How does a binder grip a site where greasy side chains lie among polar groups and exposed loop backbone? That is the problem for this nanobody, whose target is a DUF1566 domain-containing protein from Aeromonas sobria. Nothing here is measured; every structure and outcome is predicted.

Target: NAEAKLTVTYLSIGDFTPPVKGMGWNDADAYCKGLTPPGRLPTAFELQSLFINSTSATAIDQTNYEMCNTYGWPLYNKCGGGTNWYWTIQNTTTSQTTHYIVSMLSGSSKANLSSDSDPLNTTCIH

Starting nanobody: QVQLVESGGGLVQAGGSLRLSCAASGSLRNVLAVGWYRQAPGKQRELVAVILGGGKTKYADSVEGRSTISSDNAKNTVYLQLSSLKPEDTAVYYCNAIIFDEERNLDVRYYWGQGTQVTVSS

Structure prediction before any mutation:
Amino acid sequence: NAEAKLTVTYLSIGDFTPPVKGMGWNDADAYCKGLTPPGRLPTAFELQSLFINSTSATAIDQTNYEMCNTYGWPLYNKCGGGTNWYWTIQNTTTSQTTHYIVSMLSGSSKANLSSDSDPLNTTCIH
Amino acid sequence: QVQLVESGGGLVQAGGSLRLSCAASGSLRNVLAVGWYRQAPGKQRELVAVILGGGKTKYADSVEGRSTISSDNAKNTVYLQLSSLKPEDTAVYYCNAIIFDEERNLDVRYYWGQGTQVTVSS
Repeated sequence: NAEAKLTVTYLSIGDFTPPVKGMGWNDADAYCKGLTPPGRLPTAFELQSLFINSTSATAIDQTNYEMCNTYGWPLYNKCGGGTNWYWTIQNTTTSQTTHYIVSMLSGSSKANLSSDSDPLNTTCIH
Repeated sequence: QVQLVESGGGLVQAGGSLRLSCAASGSLRNVLAVGWYRQAPGKQRELVAVILGGGKTKYADSVEGRSTISSDNAKNTVYLQLSSLKPEDTAVYYCNAIIFDEERNLDVRYYWGQGTQVTVSS
């Protein structure tokens, strides 16, 4: 008999591996699983928790550059990044071959319907 | 689905205090933030205070030092204690929760209560 409890999730920068740029989803998945100890790609929720807890944002869609300026995480044209988007472990509801992504500029999430081969940013969680 | 119900508003004289309560019920999984916003007539809704992960709290500059947000997770209730109230604090106060909805395209949803009126007389 589990009761619903109002508990706010806390994930911070130290729970994630330093990001790596320019990977498609399959490479990102293999990268995380190959760590010592093995890790995995985060969920969209985990990246959104990180964004809110590590920046001055108090909600999703509050754009800021603090992931780069404070922590060195790649964003579009900042900290060496080619994109704001980070891979998640979560398949889209319409295809097992595409995955959700999260912008670490704003915390927004979306389905990446174009291709799992897109060279996006990768971080892992244990 | 999530329901938020505010209470504790009312008429209070300047310099006084009030404690607002927000009772939450329903599917309270994957909560990113809970807090309080307010909206005065003719103005946009603005943040008052928010609880984030790890017990971190943030306050609007206008209420810093005069407000305390807290929660009783066993009761699924969020509180906003307001003190040293000023006429400019007059507004409808809304409880808000930002919750990740695993079943709706893996995106966040913003849940709002009906609001509770706070009126501060001079």

Numbering is sequential along each chain, not by an antibody scheme. Each candidate is made from, and compared with, the best design so far, called the parent sequence.

Binder Lys56, in CDR2, hydrogen-bonds to the backbone of target Asn53. Frankly, is Lys56 to Phe bad news for binding?

Yes, predicted binding suffers badly, and no reliable complex emerges. The position probably needs a hydrogen-bond donor, which the ring lacks.

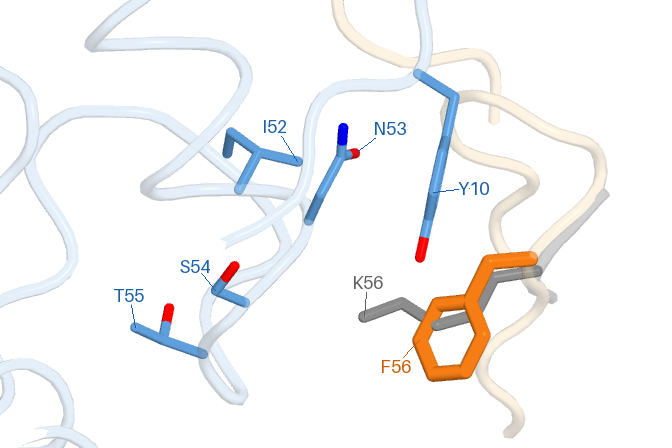
Lys56 to Phe near target Ile52 and Asn53, with the old side chain gray, the new one orange and target residues blue. These views use one predicted model apiece and draw its polar contacts as dashes; the description keeps to bonds found in a majority of the models.

Suppose CDR1's Asn30, which rests against target Phe45, becomes Asp. What happens?

Binding is expected to weaken. The Phe45 contact survives, but binder Asn73 shifts from target Leu6 to Thr7. A negative charge may be unwelcome against an aromatic ring.

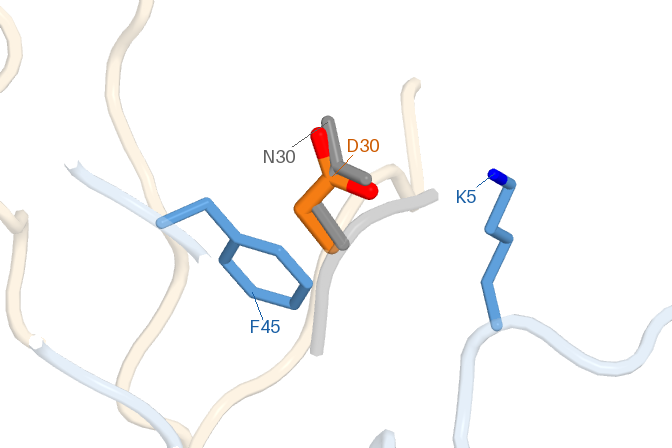
Asn30 to Asp, with target Lys5 and Phe45.

The backbone of CDR2's Gly53 hydrogen-bonds to target Asn53. If I introduce Gly53 to Ala, does binding go down?

Yes, predicted binding drops. Alanine only grazes the target, that bond disappears, and binder Val31 loses its backbone pairing with target Thr9. Even a methyl group seems to crowd this spot.

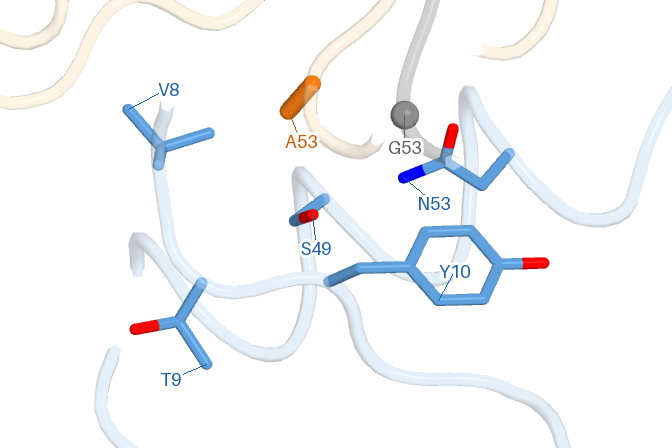
Gly53 to Ala, with target Val8, Thr9 and Asn53.

CDR2's Leu52 only brushes target Val8, Ile52, Asn53, Ala57 and Thr58. Is Leu52 to Lys bad news?

No, predicted binding rises, and this becomes the parent sequence. Lysine lies against target Ile52 and hydrogen-bonds to the backbones of Ile52, Thr55 and Ala57. Its charged tip likely suits carbonyls left free where the target's helix ends.

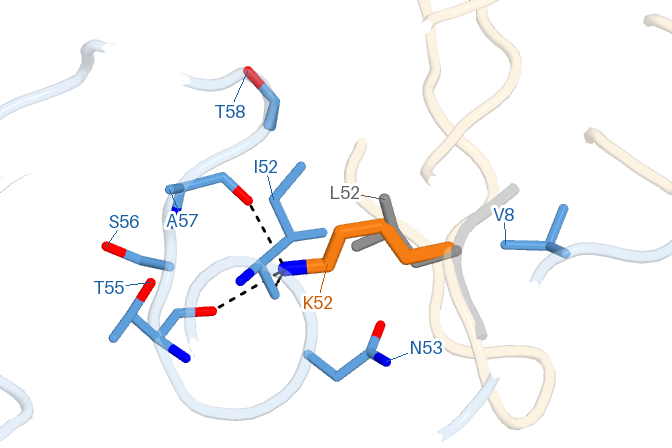
Leu52 to Lys, with target Ile52, Thr55 and Ala57.

Suppose the binder takes Asn30 to Gln beside target Phe45, Lys52 to Leu at those carbonyls, and Gly54 to Leu where CDR2 skims target Tyr10. What follows?

Modelled binding weakens greatly. Gln30 keeps its contact and Leu54 settles against Tyr10, but the lysine's hydrogen bonds vanish. That loss plausibly contributes, though the mutations' effects cannot be separated.

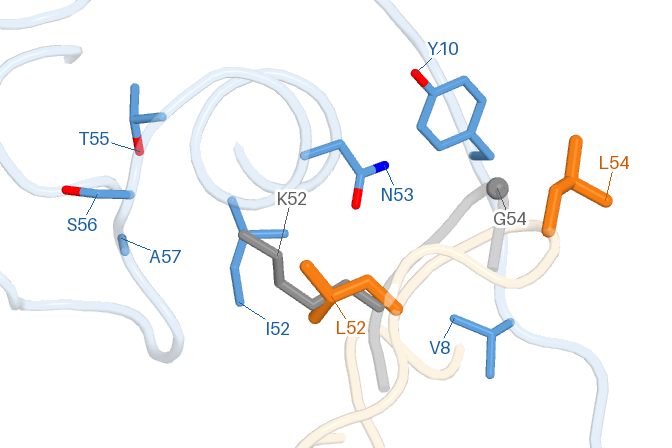
Lys52 to Leu and Gly54 to Leu, with target Tyr10, Ile52 and Thr55.

CDR3's Leu106 touches target Gln90 and Tyr100, and its backbone bonds to Ser109. Does Leu106 to Tyr lower binding?

No, predicted binding holds about steady, and the parent sequence stays. Tyrosine keeps target Tyr100 and Ser109 while exchanging Gln90 for Lys110, apparently an even trade.

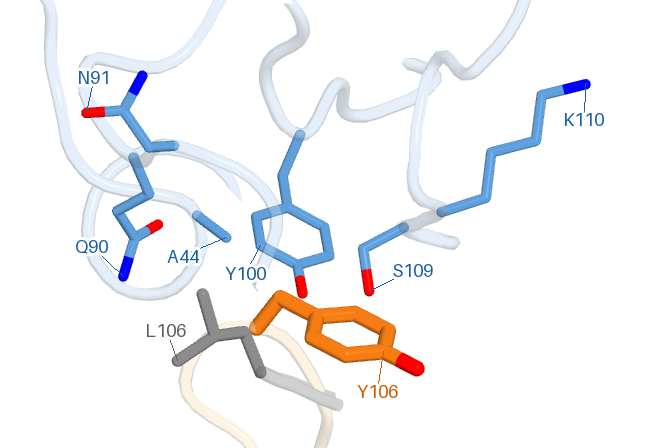
Leu106 to Tyr, with target Gln90, Tyr100 and Lys110.

Binder Gly53 bonds to target Asn53, Lys58 in CDR2 to target Ser56, and Leu106 leans on target Gln90 and Tyr100. Is combining Gly53 to Met, Lys58 to Arg and Leu106 to Ile bad news?

Yes, computed binding suffers severely. Arg58 retains the Ser56 bond and Ile106 the Tyr100 contact. Met53 leaves Asn53 for target Tyr10, and binder Val31 again loses target Val8 and Thr9. The resemblance to alanine suggests crowding at position 53 without isolating it.

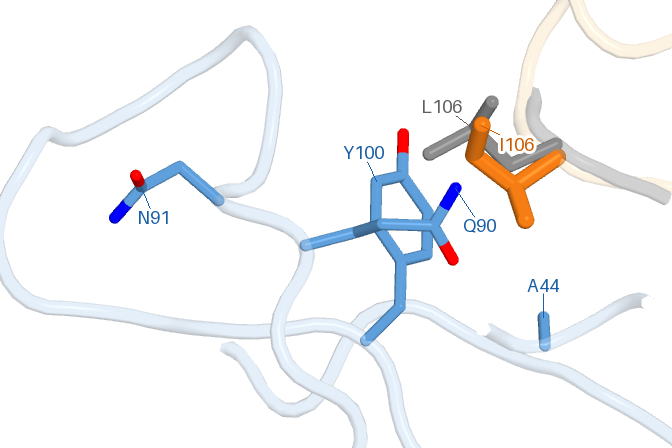
Leu106 to Ile, with target Gln90 and Tyr100.

Suppose binder Lys52, bonded to the backbone at the target's helix end, becomes Phe. What would happen?

Predicted binding falls sharply, with no dependable placement of the binder. A bulky ring presumably cannot satisfy the carbonyls that lysine serves.

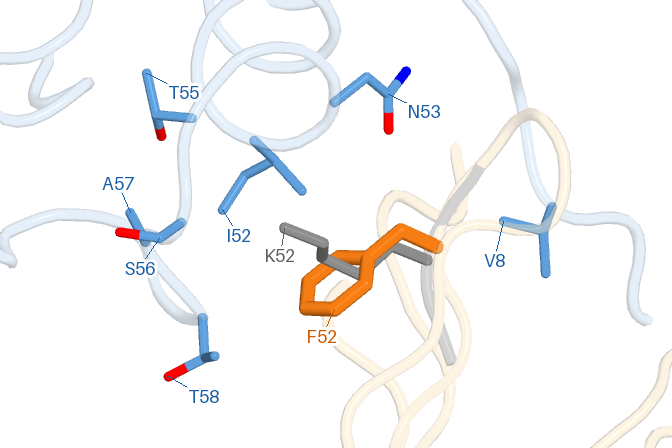
Lys52 to Phe, with target Ile52, Thr55 and Ala57.

CDR3's Tyr110 sits against target Ala59 and bonds to the Ile60 backbone. If I introduce Tyr110 to Phe, does binding drop?

Yes, it is predicted to. Phenylalanine keeps no lasting target contact, suggesting that the hydroxyl both supplies the bond and holds the ring in place.

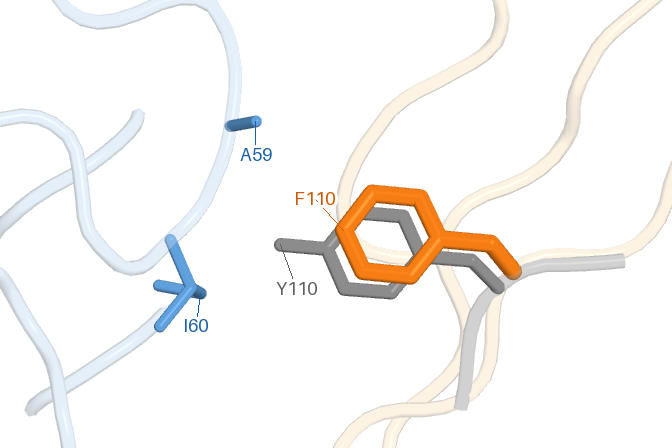
Tyr110 to Phe, with target Ala59 and Ile60.

CDR1's Val34 scarcely reaches target Leu6 and Val8. Honestly, does Val34 to Leu hurt?

No, modelled binding improves, and Leu34 joins Lys52 in the parent sequence. Leucine now presses against both residues, its extra length probably filling a hydrophobic gap. Binder Asn73 also regains a bond to the target's Leu6 backbone.

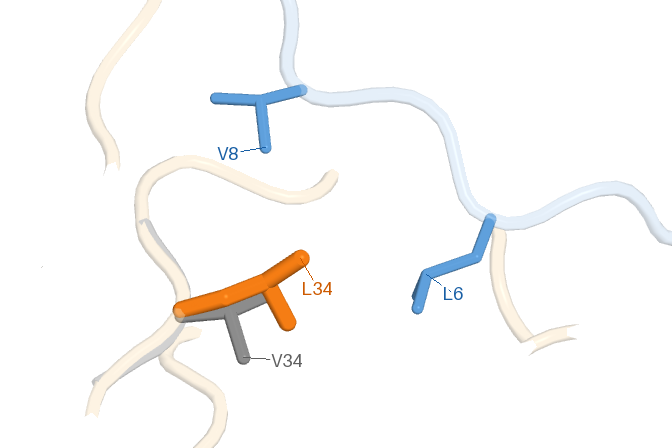
Val34 to Leu, with target Leu6 and Val8.

In CDR1, Val31 meets target Val8 and Thr9, while Leu32 covers target Phe45, Gln48, Ser49 and Ile60; CDR3's Asn105 grazes target Tyr100. Suppose Val31 to Thr, Leu32 to Asn and Asn105 to Val arrive together. What then?

Binding is predicted to be far weaker, and no trustworthy complex remains to explain why. Making two greasy contact residues polar is one plausible cause.

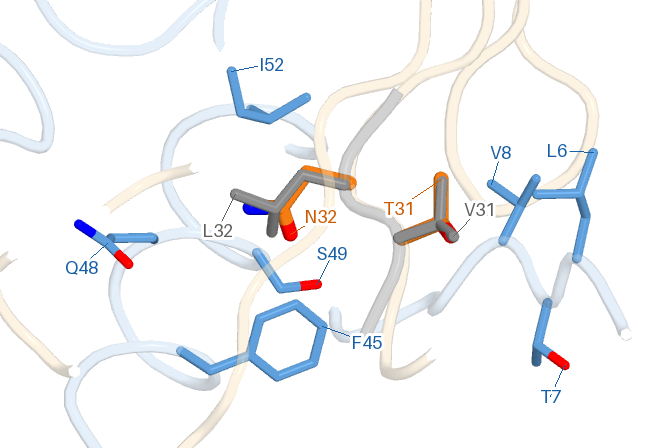
Val31 to Thr and Leu32 to Asn, with target Val8, Phe45 and Gln48.

Binder Leu34 touches target Leu6 and Val8, Lys52 holds the helix end, and Leu106 meets target Gln90 and Tyr100. If I introduce Leu34 to Gln, Lys52 to Arg and Leu106 to Phe, does binding go down?

Yes, predicted binding drops steeply. Arg52 preserves the hydrogen bonds and Phe106 adds target Ala44, but Gln34 loses Val8, and binder Leu28 and Val31 lose target Leu6 and Thr9, respectively. Polar glutamine may unsettle CDR1, although the other mutations could share the blame.

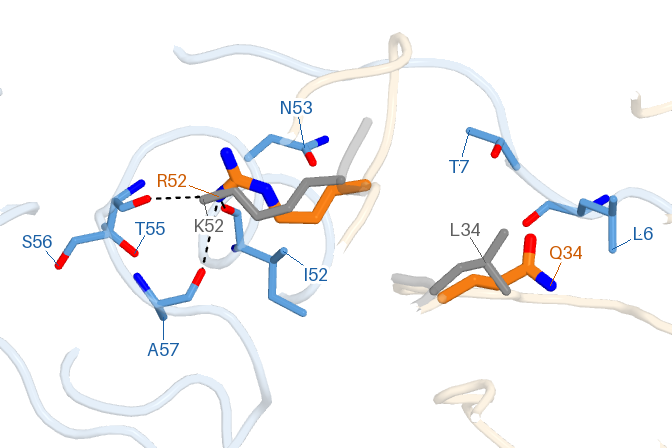
Leu34 to Gln and Lys52 to Arg, with target Leu6, Ile52 and Ala57.

CDR1's Leu28 rests on target Leu6. Is Leu28 to Phe bad news?

No, the prediction is roughly neutral, and the parent sequence keeps leucine. The ring also reaches target Ala4 and Lys5, but binder Asn73 loses its bond to Leu6, perhaps cancelling the gain.

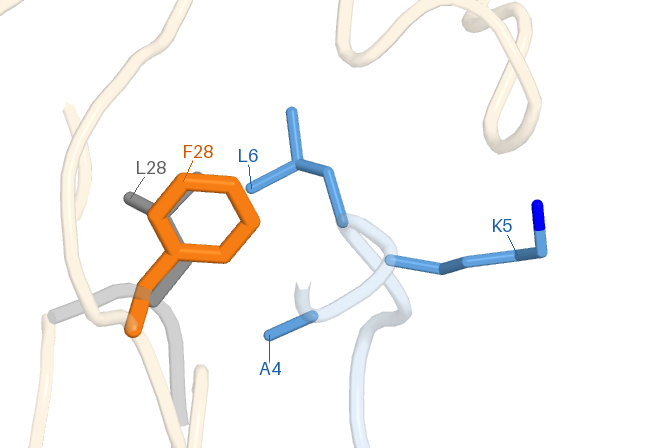
Leu28 to Phe, with target Ala4, Lys5 and Leu6.

Suppose binder Gly53, with its backbone bond to target Asn53, becomes His. How does binding respond?

It is expected to weaken. Histidine gains hydrogen bonds with target Val8, Ser49 and Asn53 and touches Phe45, yet binder Val31 loses Val8 and Thr9 once more. A side chain here seems to win contacts at CDR1's expense.

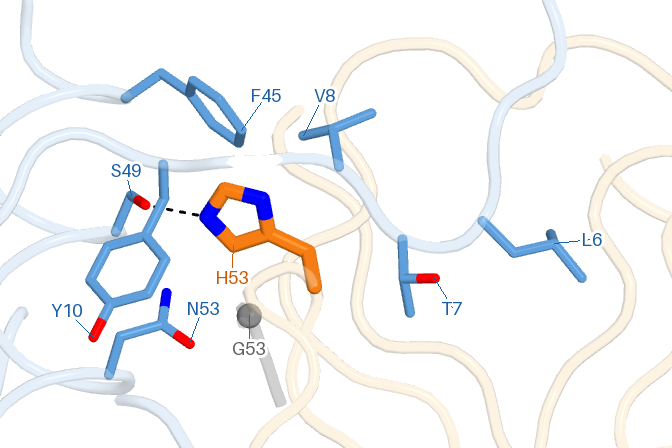
Gly53 to His, with target Val8, Phe45, Ser49 and Asn53.

Binder Val31 meets target Val8 and Thr9, Lys56 bonds to target Asn53, and Asn105 skims target Tyr100. If I introduce Val31 to Leu, Lys56 to Arg and Asn105 to Asp, does binding fall?

No, predicted binding goes up, and all three are kept. Leu31 adds target Leu6 and Thr7 to valine's contacts, Arg56 maintains its bond, and Asp105 remains peripheral. Fuller packing by leucine is a reasonable explanation, but no candidate tests it alone.

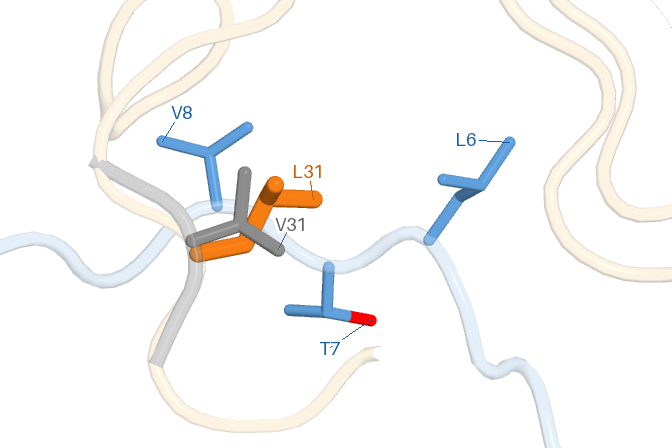
Val31 to Leu, with target Leu6, Thr7 and Val8.

Which design comes out best?

It carries Val31 to Leu, Val34 to Leu, Leu52 to Lys, Lys56 to Arg and Asn105 to Asp, and is predicted to bind far better than the starting nanobody.

Its sequence: QVQLVESGGGLVQAGGSLRLSCAASGSLRNLLALGWYRQAPGKQRELVAVIKGGGRTKYADSVEGRSTISSDNAKNTVYLQLSSLKPEDTAVYYCNAIIFDEERDLDVRYYWGQGTQVTVSS

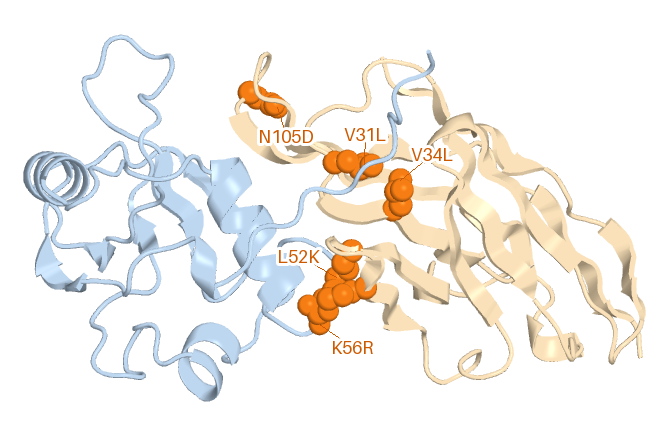
The final complex, with the target pale blue, the binder pale orange and the mutated side chains as orange spheres.

So what does this target want from a binder?

The predictions favor hydrophobic side chains at binder positions 31 and 34, against target Leu6 and Val8, with binder Leu32 and Phe100 covering target Phe45. They also favor donors to the target's backbone: lysine at binder position 52, lysine or arginine at 56, and tyrosine at 110. Glycine is preferred at 53, where every replacement tried accompanies loss of the pairing with target Thr9.

Larger rings at binder positions 28 and 106 bring no clear predicted gain. The predictions argue against aspartate at 30, phenylalanine in place of the donors and, less certainly, polar residues at 31, 32 and 34.